The target was shikimate kinase from Candidatus Roizmanbacteria.

Target sequence: MDNLILIGLKNCGKTTLARKISDHFKMYLIKIDDLIEKQHAKDKKEKLTFREIFKKWGKDYFRSLETRILKEIERNKLKEIVVDCGGGVPMREENRQILKKIGKVVFIDLDKEINFIRIMNNGIPAFFKYKNDPKKSFVEYEKERRALYGKLADYIIRIKNESPEEILKKIIKLKIFNV

Starting binder, the first incumbent: MEDLRELEREFARAHGIDDPIDRVKVGMALRTGLLSPSIEAAMAARSDPEARRVRERFERQYRRAQRRRRRQ

In silico complex, binder last:
């Protein structure tokens, strides 16, 4: 059974879907951000959420933890895992190469208008470039990431209003694990 | 019914496992029945009663997971 890697924009529904995949295929769910928190706590003796780590220690440090964790997953030859990646993980070329070695990459491609609404429900993100024009900020953010996600992915699942159960059925129909 | 997330934590604590990937390997054994050599080594390194009790609970859940994977 191959490993499965989920990528997608912030609030695309990856986490809920990852749990359903884990339950259906009896795979172990790895959330990269949870491992980042644990690694940081071990290294710095400081318990922070992944968002607090990013804010306090910065982007380069956070990306270094992402890469370190991916290298460890690959090195340890972990099998029968579903990996829930933070949206920034695929932005580093080294990470893209490692992800392809770990397993099959599935891009959860939520309709961009629905995704924008979901993101904005939590307030304007700190990474939005134009604070007075959140829609323009989102368009730039998603365009860059979508291009990289589309190029990286082995499978693209396009969603609008499908339930998590309906999306799981689409993934089962792909026969990713039909070896 | 055993809470596998709590058993993972108790097993890791009792066996001195603090590395995040080694914690994942404990969880994988409990959920998928895949036991890594590094976790076997950690079990063999401990003989204290607390570690032994947690290991017995771990082995019961690991055996259940192995049965499921044999059936697919």
């Amino acid at each position: 059974m191959d490993n499965l890697i989920l990528i997608g924009l912030k609030n695309c529904g990856k986490t809920t879907l990852a749990r359903k995949i884990s339950d259906h295929f009896k795979m172990y769910l790895i959330k990269i951000d949870d491992l980042i928190e644990k690694q940081h706590a071990k290294d710095k003796k400081e318990k922070l959420t992944f968002r607090e780590i990013f804010k306090k220690w910065g982007k380069d440090y956070f990306r270094s933890l992402e890469t370190r964790i991916l290298k460890e997953i690959e090195r340890n030859k972990l099998k029968e895992i579903v990996v829930d990646c933070g949206g920034g993980v695929p932005m580093r070329e080294e990470n893209r190469q490692i992800l392809k070695k770990i397993g099959k990459v599935v891009f959860i491609d939520l309709d961009k208008e629905i995704n924008f609404i979901r993101i904005m429900n939590n307030g304007i993100p700190a990474f939005f470039k134009y604070k007075n024009d959140p829609k323009k900020s989102f368009v730039e953010y998603e365009k860059e990431r979508r291009a990289l996600y589309g190029k990286l992915a082995d499978y693209i699942i396009r969603i609008k209003n499908e339930s998590p159960e309906e999306i799981l059925k689409k993934i089962i129909k792909l026969k990713i694990f039909n070896v | 019914m055993e809470d596998l997330r709590e058993l993972e934590r108790e097993f890791a604590r009792a066996h001195g496992i603090d590395d995040p990937i080694d914690r994942v390997k404990v969880g994988m054994a409990l959920r998928t029945g895949l036991l890594s050599p590094s976790i076997e080594a950690a079990m063999a390194a401990r003989s204290d009663p607390e570690a032994r009790r947690v290991r017995e609970r771990f082995e019961r859940q690991y055996r259940r997971a192995q049965r499921r994977r044999r059936r697919q």

Every structure, contact and effect on binding described here came from computation, not from an experiment, and is best read as a reasonable estimate.

The first variant carried R23Y + Q72R, and its predicted affinity increased, so it became the incumbent. Position 23 lies in the binder's second helix, where Arg23 had sat close to the target's Lys38, one positive charge near another. Tyr23 packed against Lys38 instead. Position 72 is in the loop at the binder's end; Gln72 had made no lasting contact, whereas Arg72 formed a salt bridge with the target's Glu80. The binder's Pro20 also came to pack on Leu35. A plausible reason is electrostatic: one like-charge contact was removed and one opposite-charge pair added. The two swaps were not separated.

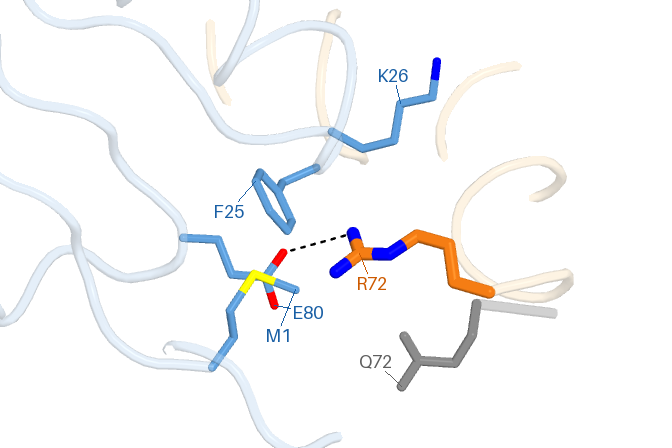
Close-up of Q72R, with the old side chain in gray, the new one in orange and the target's Met1, Phe25, Lys26 and Glu80 in blue. Only one of the repeated predictions is pictured each time, with dashes for its possible hydrogen bonds; the text goes by what most predictions agree on, which may be fewer bonds.

Next came E8Q + L34K. Predicted affinity increased again, and both swaps were kept in the new incumbent. Glu8, in the binder's first helix, had no steady partner at this stage, while Gln8 hydrogen-bonded to the target's Tyr28 and packed on it. Leu34, in the loop after helix 2, had packed on Glu80; Lys34 only grazed Lys79. Elsewhere, the binder's Arg31 gained a salt bridge with Asp23 and packing on Lys26, despite the like charge there, while Asp18 lost its salt bridge with Lys42. The uncharged, polar Gln8 probably suited Tyr28 better than glutamate did, though the share owed to Lys34 is unknown.

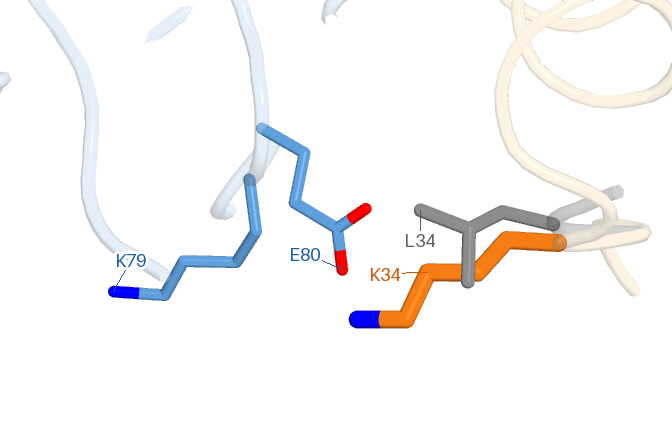
Close-up of L34K, with the target's Lys79 and Glu80 drawn.

Y23Q + R72Y returned to the two positions of the first variant. Predicted affinity decreased sharply, and the incumbent stood. Gln23 no longer packed on Lys38, and Tyr72 did not replace the salt bridge that Arg72 had made with Glu80. The whole binder also shifted on the target: Asp18 lost Lys42, Pro20 lost Gln39 and Val24 lost Leu35, while Arg5 found a new salt bridge with Asp23. The loss of both the aromatic ring at 23 and the positive charge at 72 may have loosened this edge of the interface, but the shift makes it hard to assign blame.

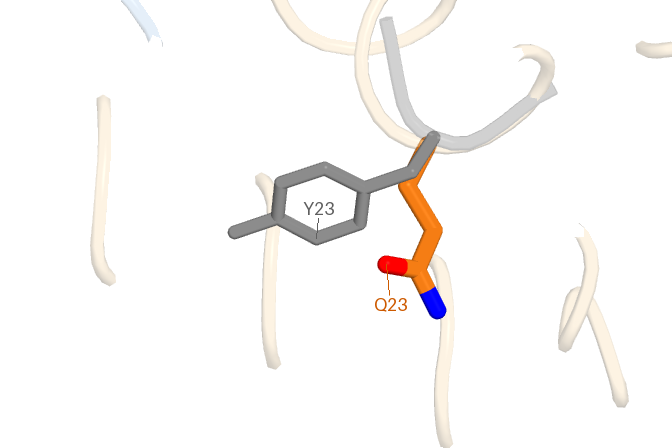
Close-up of Y23Q, with the old binder laid onto the new pose and no target residue close enough to be drawn.

In Y23E + M28F, both swaps fell within helix 2. This variant, too, had a much lower predicted affinity and was set aside. Its contacts did not look poor. Glu23 made a salt bridge with Lys38 where Tyr23 had packed, and Asp18 regained its salt bridge with Lys42. Phe28 still packed on Tyr28 and Ile81, but touched Lys79 in place of Leu78. Gln8 stopped packing on Tyr28, and Pro20 on Leu35. These changes do not explain so large a drop; they show only that an added salt bridge did not guarantee a gain.

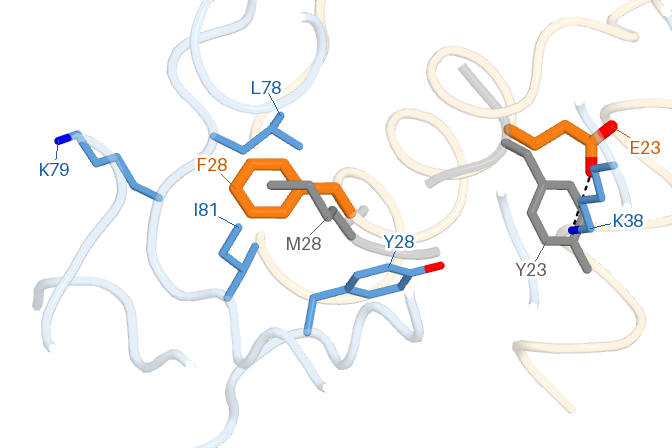
Close-up of M28F and Y23E, with the target's Tyr28, Lys38, Leu78, Lys79 and Ile81 drawn.

P20A + I21V trimmed two neighboring side chains at the start of helix 2. Predicted affinity decreased, though less drastically, and the incumbent was retained. Pro20 had packed on Leu35, Lys38 and Gln39; Ala20 reached only Leu35. Val21 kept the contacts of Ile21 with Glu72 and Asn76. Asp18 gained a salt bridge with Lys42, which evidently did not make up the difference. The likeliest reason is size, since smaller side chains cover less of the target's surface.

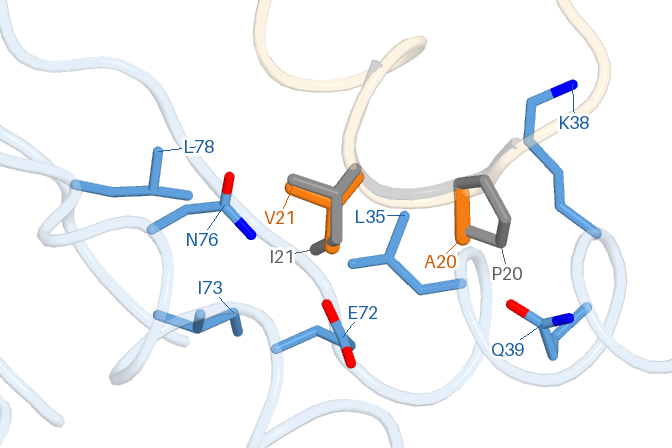
Close-up of I21V and P20A, with the target's Leu35, Lys38, Gln39, Glu72, Ile73, Asn76 and Leu78 drawn.

With D18R + R31Q, predicted affinity stayed about the same, and the variant did not replace the incumbent. Asp18, in the loop before helix 2, had packed on Lys42; Arg18 hardly met it. At position 31, further along the helix, Arg31 had paired with Asp23 and packed on Lys26, Met27 and Tyr28, while Gln31 kept only Tyr28. Ile21 gained packing on Ile73, but Met28 lost Leu78. Gln31 also removed a positive charge from beside Lys26, which may have offset part of the loss.

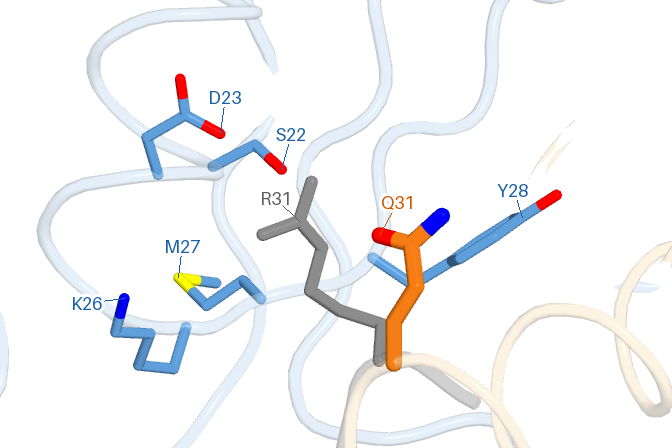
Close-up of R31Q, with the target's Ser22, Asp23, Lys26, Met27 and Tyr28 drawn.

K25E + R31T changed position 31 again, now alongside a charge reversal in the same helix. Predicted affinity fell sharply, and neither swap was carried forward. Lys25 had hydrogen-bonded to the target's Asn76 and packed on Asn76 and Leu78; Glu25 made only slight contact with either. Thr31, like Gln31 before it, retained Tyr28 alone. Asp18 also lost its packing on Lys42. Since Gln31 had been tolerated in different company, the loss of Lys25's contacts is a reasonable suspect, but threonine is also shorter than glutamine and may have contributed.

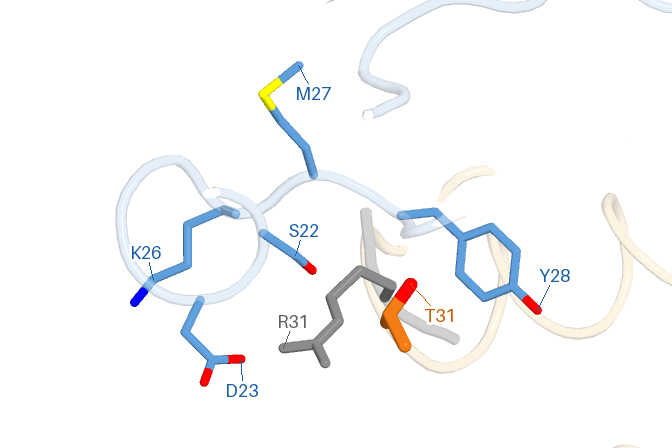
Close-up of R31T, with the target's Ser22, Asp23, Lys26, Met27 and Tyr28 drawn.

The next variant, D18E + I21P, had a far lower predicted affinity, and the incumbent was unchanged. Before the swaps, Asp18 packed on Lys42 and Ile21 on Glu72 and Asn76. Afterward the model could not place the binder reliably, so no new contacts can be read for Glu18 or Pro21. Glu18 preserved the negative charge, which makes the replacement of Ile21 the more drastic change, but the cause remains open.

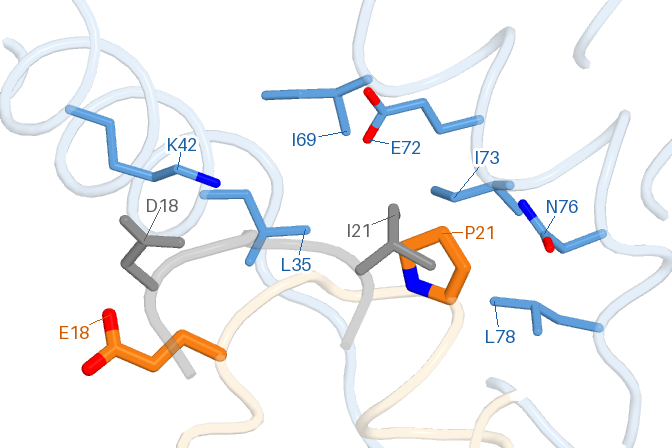
Close-up of I21P and D18E, with the target's Leu35, Lys42, Ile69, Glu72, Ile73, Asn76 and Leu78 drawn.

R9E + T32L paired a charge reversal in helix 1 with a greasier side chain near the end of helix 2. Predicted affinity increased, and this variant became the incumbent. Arg9 had made no steady contact; Glu9 formed a salt bridge with Lys38. Thr32 had packed on Met27 and Glu80, whereas Leu32 packed on Met27 and Tyr28. Arg31 left Lys26 and hydrogen-bonded to the backbone of Ser22 and Met27, and Ile21 added Ile73 to its contacts. Gln8 lost its packing on Tyr28. The new pairing of opposite charges and the nonpolar contact of Leu32 both plausibly helped, in unknown proportion.

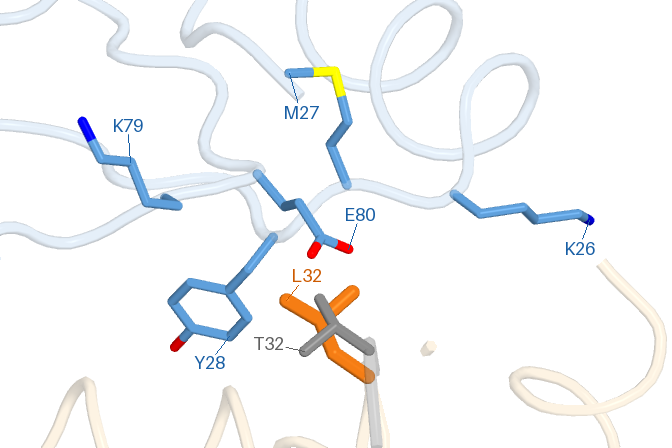
Close-up of T32L, with the target's Lys26, Met27, Tyr28, Lys79 and Glu80 drawn.

Then G27F + K34Y was tried on the new incumbent. Predicted affinity dropped steeply, and the incumbent held. Gly27, in helix 2, had scarcely met Tyr28, while Phe27 packed on it. Lys34, which by now formed a salt bridge with Glu80, gave way to a tyrosine with no steady partner. Ile21 lost Ile73, Met28 lost Ile81, and Arg31 lost its hydrogen bond to the backbone of Met27. The missing charge pair with Glu80 probably contributed, but the extra bulk at 27 cannot be excluded.

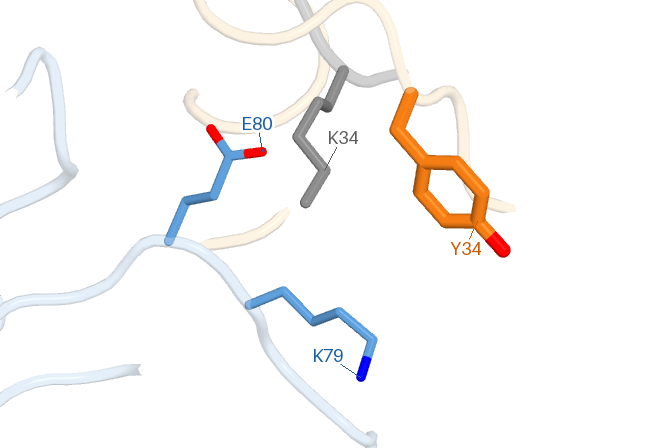
Close-up of K34Y, with the target's Lys79 and Glu80 drawn.

M28E + L32Q put polar groups at two nonpolar positions of helix 2. Predicted affinity was far lower, and the incumbent stayed in place. Met28 had packed on Tyr28 and Ile81; Glu28 kept only Tyr28. Gln32 held on to Tyr28 and hydrogen-bonded to the backbone of Glu80, but gave up Met27. Arg31 lost both its hydrogen bonds to the target's backbone, and Lys25 its packing on Asn76. A charged glutamate was probably a poor match for the nonpolar Ile81, though the effects of the two swaps cannot be split.

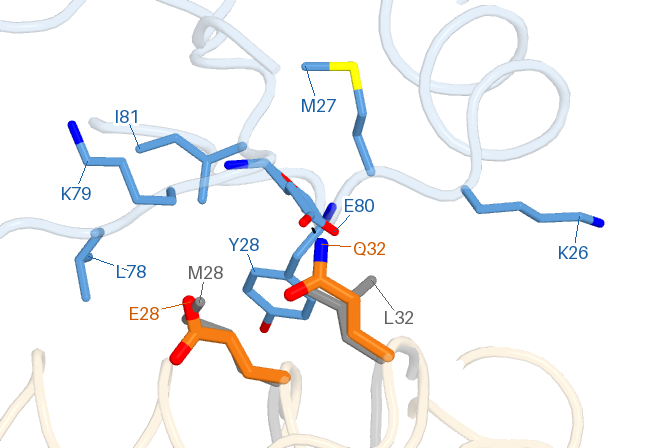
Close-up of L32Q and M28E, with the target's Lys26, Met27, Tyr28, Leu78, Lys79, Glu80 and Ile81 drawn.

Q8R + L32K added two positive charges. Predicted affinity decreased, by a plain rather than a large margin, and the incumbent was kept. Arg8 still hydrogen-bonded to Tyr28, as Gln8 had. Lys32 packed on Met27 and Tyr28, like Leu32, and also on Lys26, with a hydrogen bond to the backbone of Met27. Meanwhile Arg31 lost its salt bridge with Asp23 and its hydrogen bonds to the backbone of Ser22 and Met27. Placing Lys32 against Lys26 brought like charges together, a likely part of the cost.

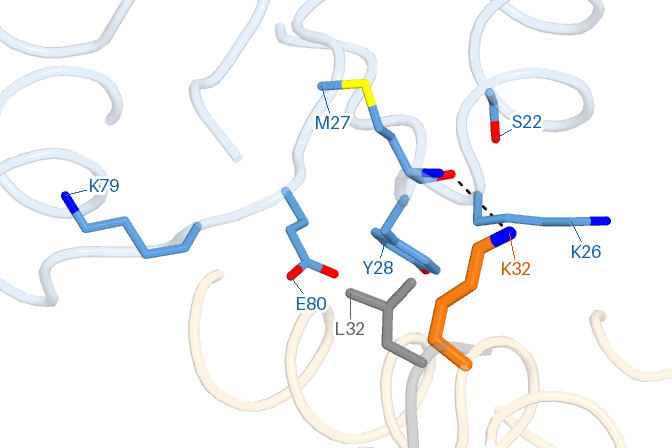
Close-up of L32K, with the target's Ser22, Lys26, Met27, Tyr28, Lys79 and Glu80 drawn.

D19V + R31W replaced two charged residues with nonpolar ones. Predicted affinity decreased greatly, and the incumbent remained. Asp19, in the loop before helix 2, had formed a salt bridge with Lys42. Arg31 had paired with Asp23, packed on Tyr28 and hydrogen-bonded to the backbone of Ser22 and Met27. The model gave no trustworthy placement for the variant, so what Val19 and Trp31 did is unknown. Neither could form the salt bridges of the residues they replaced, which may be part of the reason.

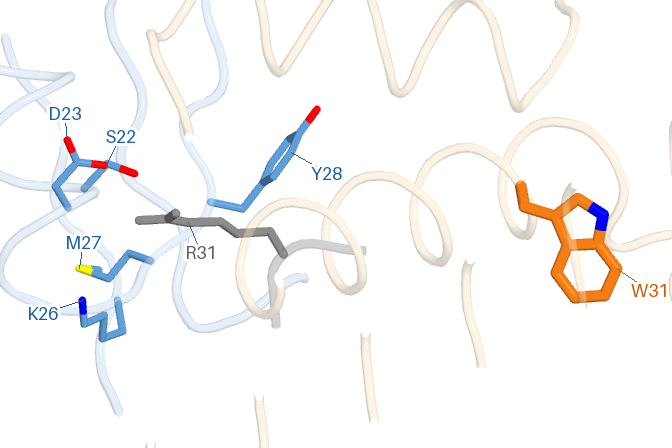
Close-up of R31W, with the variant laid onto the earlier design's pose and the target's Ser22, Asp23, Lys26, Met27 and Tyr28 drawn.

For R31L + L32W, predicted affinity again fell by a large margin, and the incumbent was not displaced. Leu31 kept the packing on Tyr28 but none of Arg31's polar contacts with Ser22, Asp23 and Met27. Trp32 packed on Met27 and Tyr28, as Leu32 had, and added Lys26. More contact at 32 therefore did not rescue the variant. Leucine, unlike arginine or the earlier-tolerated glutamine, offers no polar group, which may explain some of the drop.

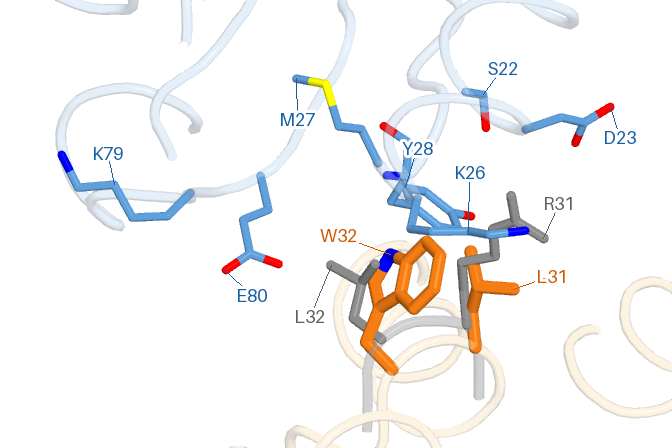
Close-up of L32W and R31L, with the target's Ser22, Asp23, Lys26, Met27, Tyr28, Lys79 and Glu80 drawn.

M1I + P20D touched the binder's first residue and the start of helix 2. The predicted affinity was much lower, leaving the incumbent as it was. Neither Met1 nor Ile1 made a steady contact, so attention falls on position 20, although the swaps were not tested apart. Asp20 packed only on Leu35, losing Lys38 and Gln39. The salt bridges from Glu9 to Lys38 and from Asp19 to Lys42 disappeared as well. A charged side chain against Leu35 was probably a poor exchange for proline.

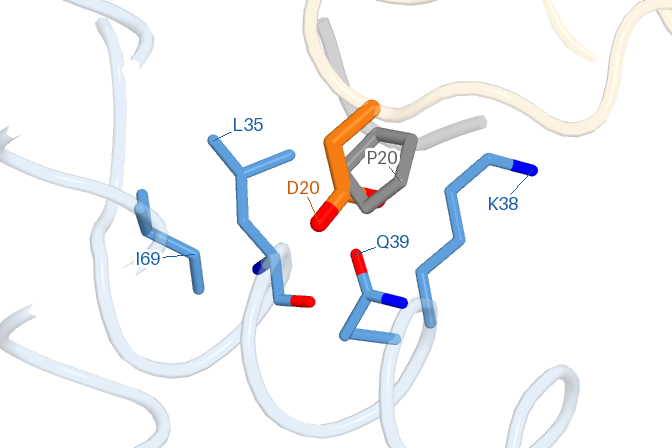
Close-up of P20D, with the target's Leu35, Lys38, Gln39 and Ile69 drawn.

I21H + Y23W altered two contact positions in helix 2. Predicted affinity decreased markedly, and the incumbent survived. Ile21 had packed on Glu72, Ile73 and Asn76, and Tyr23 on Lys38. No dependable placement emerged for the variant, so the contacts of His21 and Trp23 cannot be described, and the result has no clear explanation at the interface.

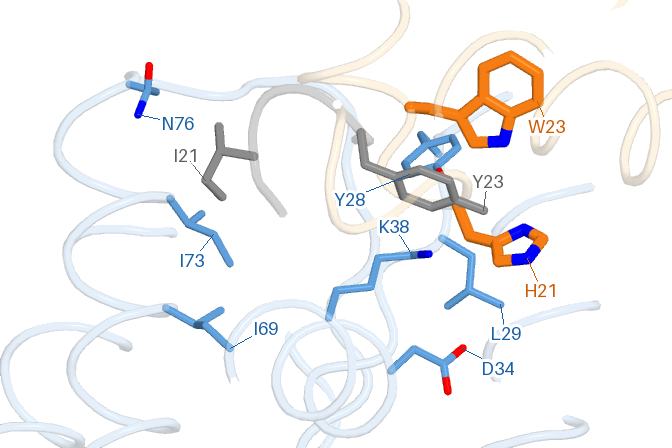
Close-up of I21H and Y23W, with the variant laid onto the earlier design's pose and the target's Tyr28, Leu29, Asp34, Lys38, Ile69, Ile73 and Asn76 drawn.

The best design overall was therefore the one that R9E + T32L had produced, which also carried R23Y, Q72R, E8Q and L34K. Its predicted affinity was far higher than that of the starting binder.

Final binder: MEDLRELQEEFARAHGIDDPIDYVKVGMALRLGKLSPSIEAAMAARSDPEARRVRERFERQYRRAQRRRRRR

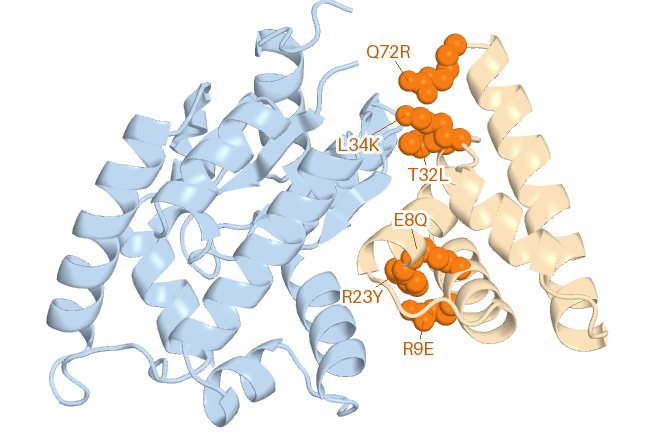
The whole final complex, with the target in pale blue, the binder in pale orange and the side chains that differ from the start as orange spheres.

Taken together, the predictions favored a binder whose second helix carries most of the interface. Near its start, Pro20 and Ile21 supplied compact nonpolar packing against Leu35, Lys38, Gln39, Glu72, Ile73 and Asn76; every replacement tried there accompanied a decrease. Tyrosine was the best residue seen at 23, beside Lys38, where glutamine, glutamate and tryptophan all appeared in much weaker variants. Further along, Met28 and Leu32 suited the patch formed by Met27, Tyr28 and Ile81, and polar or bulkier aromatic substitutes there coincided with losses. Lys25 was favored beside Asn76.

Around this core, the predictions favored matched charges: Glu9 toward Lys38, Asp19 toward Lys42, and Lys34, Arg69 and Arg72 toward Glu80, although Arg69 was never varied. Arg31 served Asp23 and the nearby backbone, yet glutamine was tolerated there once, together with D18R, so arginine was not strictly required. Asp18 looked similarly flexible in that one pairing. At position 8, glutamine was favored beside Tyr28.

The predictions advised against shrinking or charging the start of helix 2, placing more positive charge near Lys26, and filling position 27 with a large ring. They also warned against counting contacts alone, since several variants gained a salt bridge or extra packing and still fell behind. Because the swaps came in pairs, each of these preferences is a well-supported suspicion at most, not an isolated effect.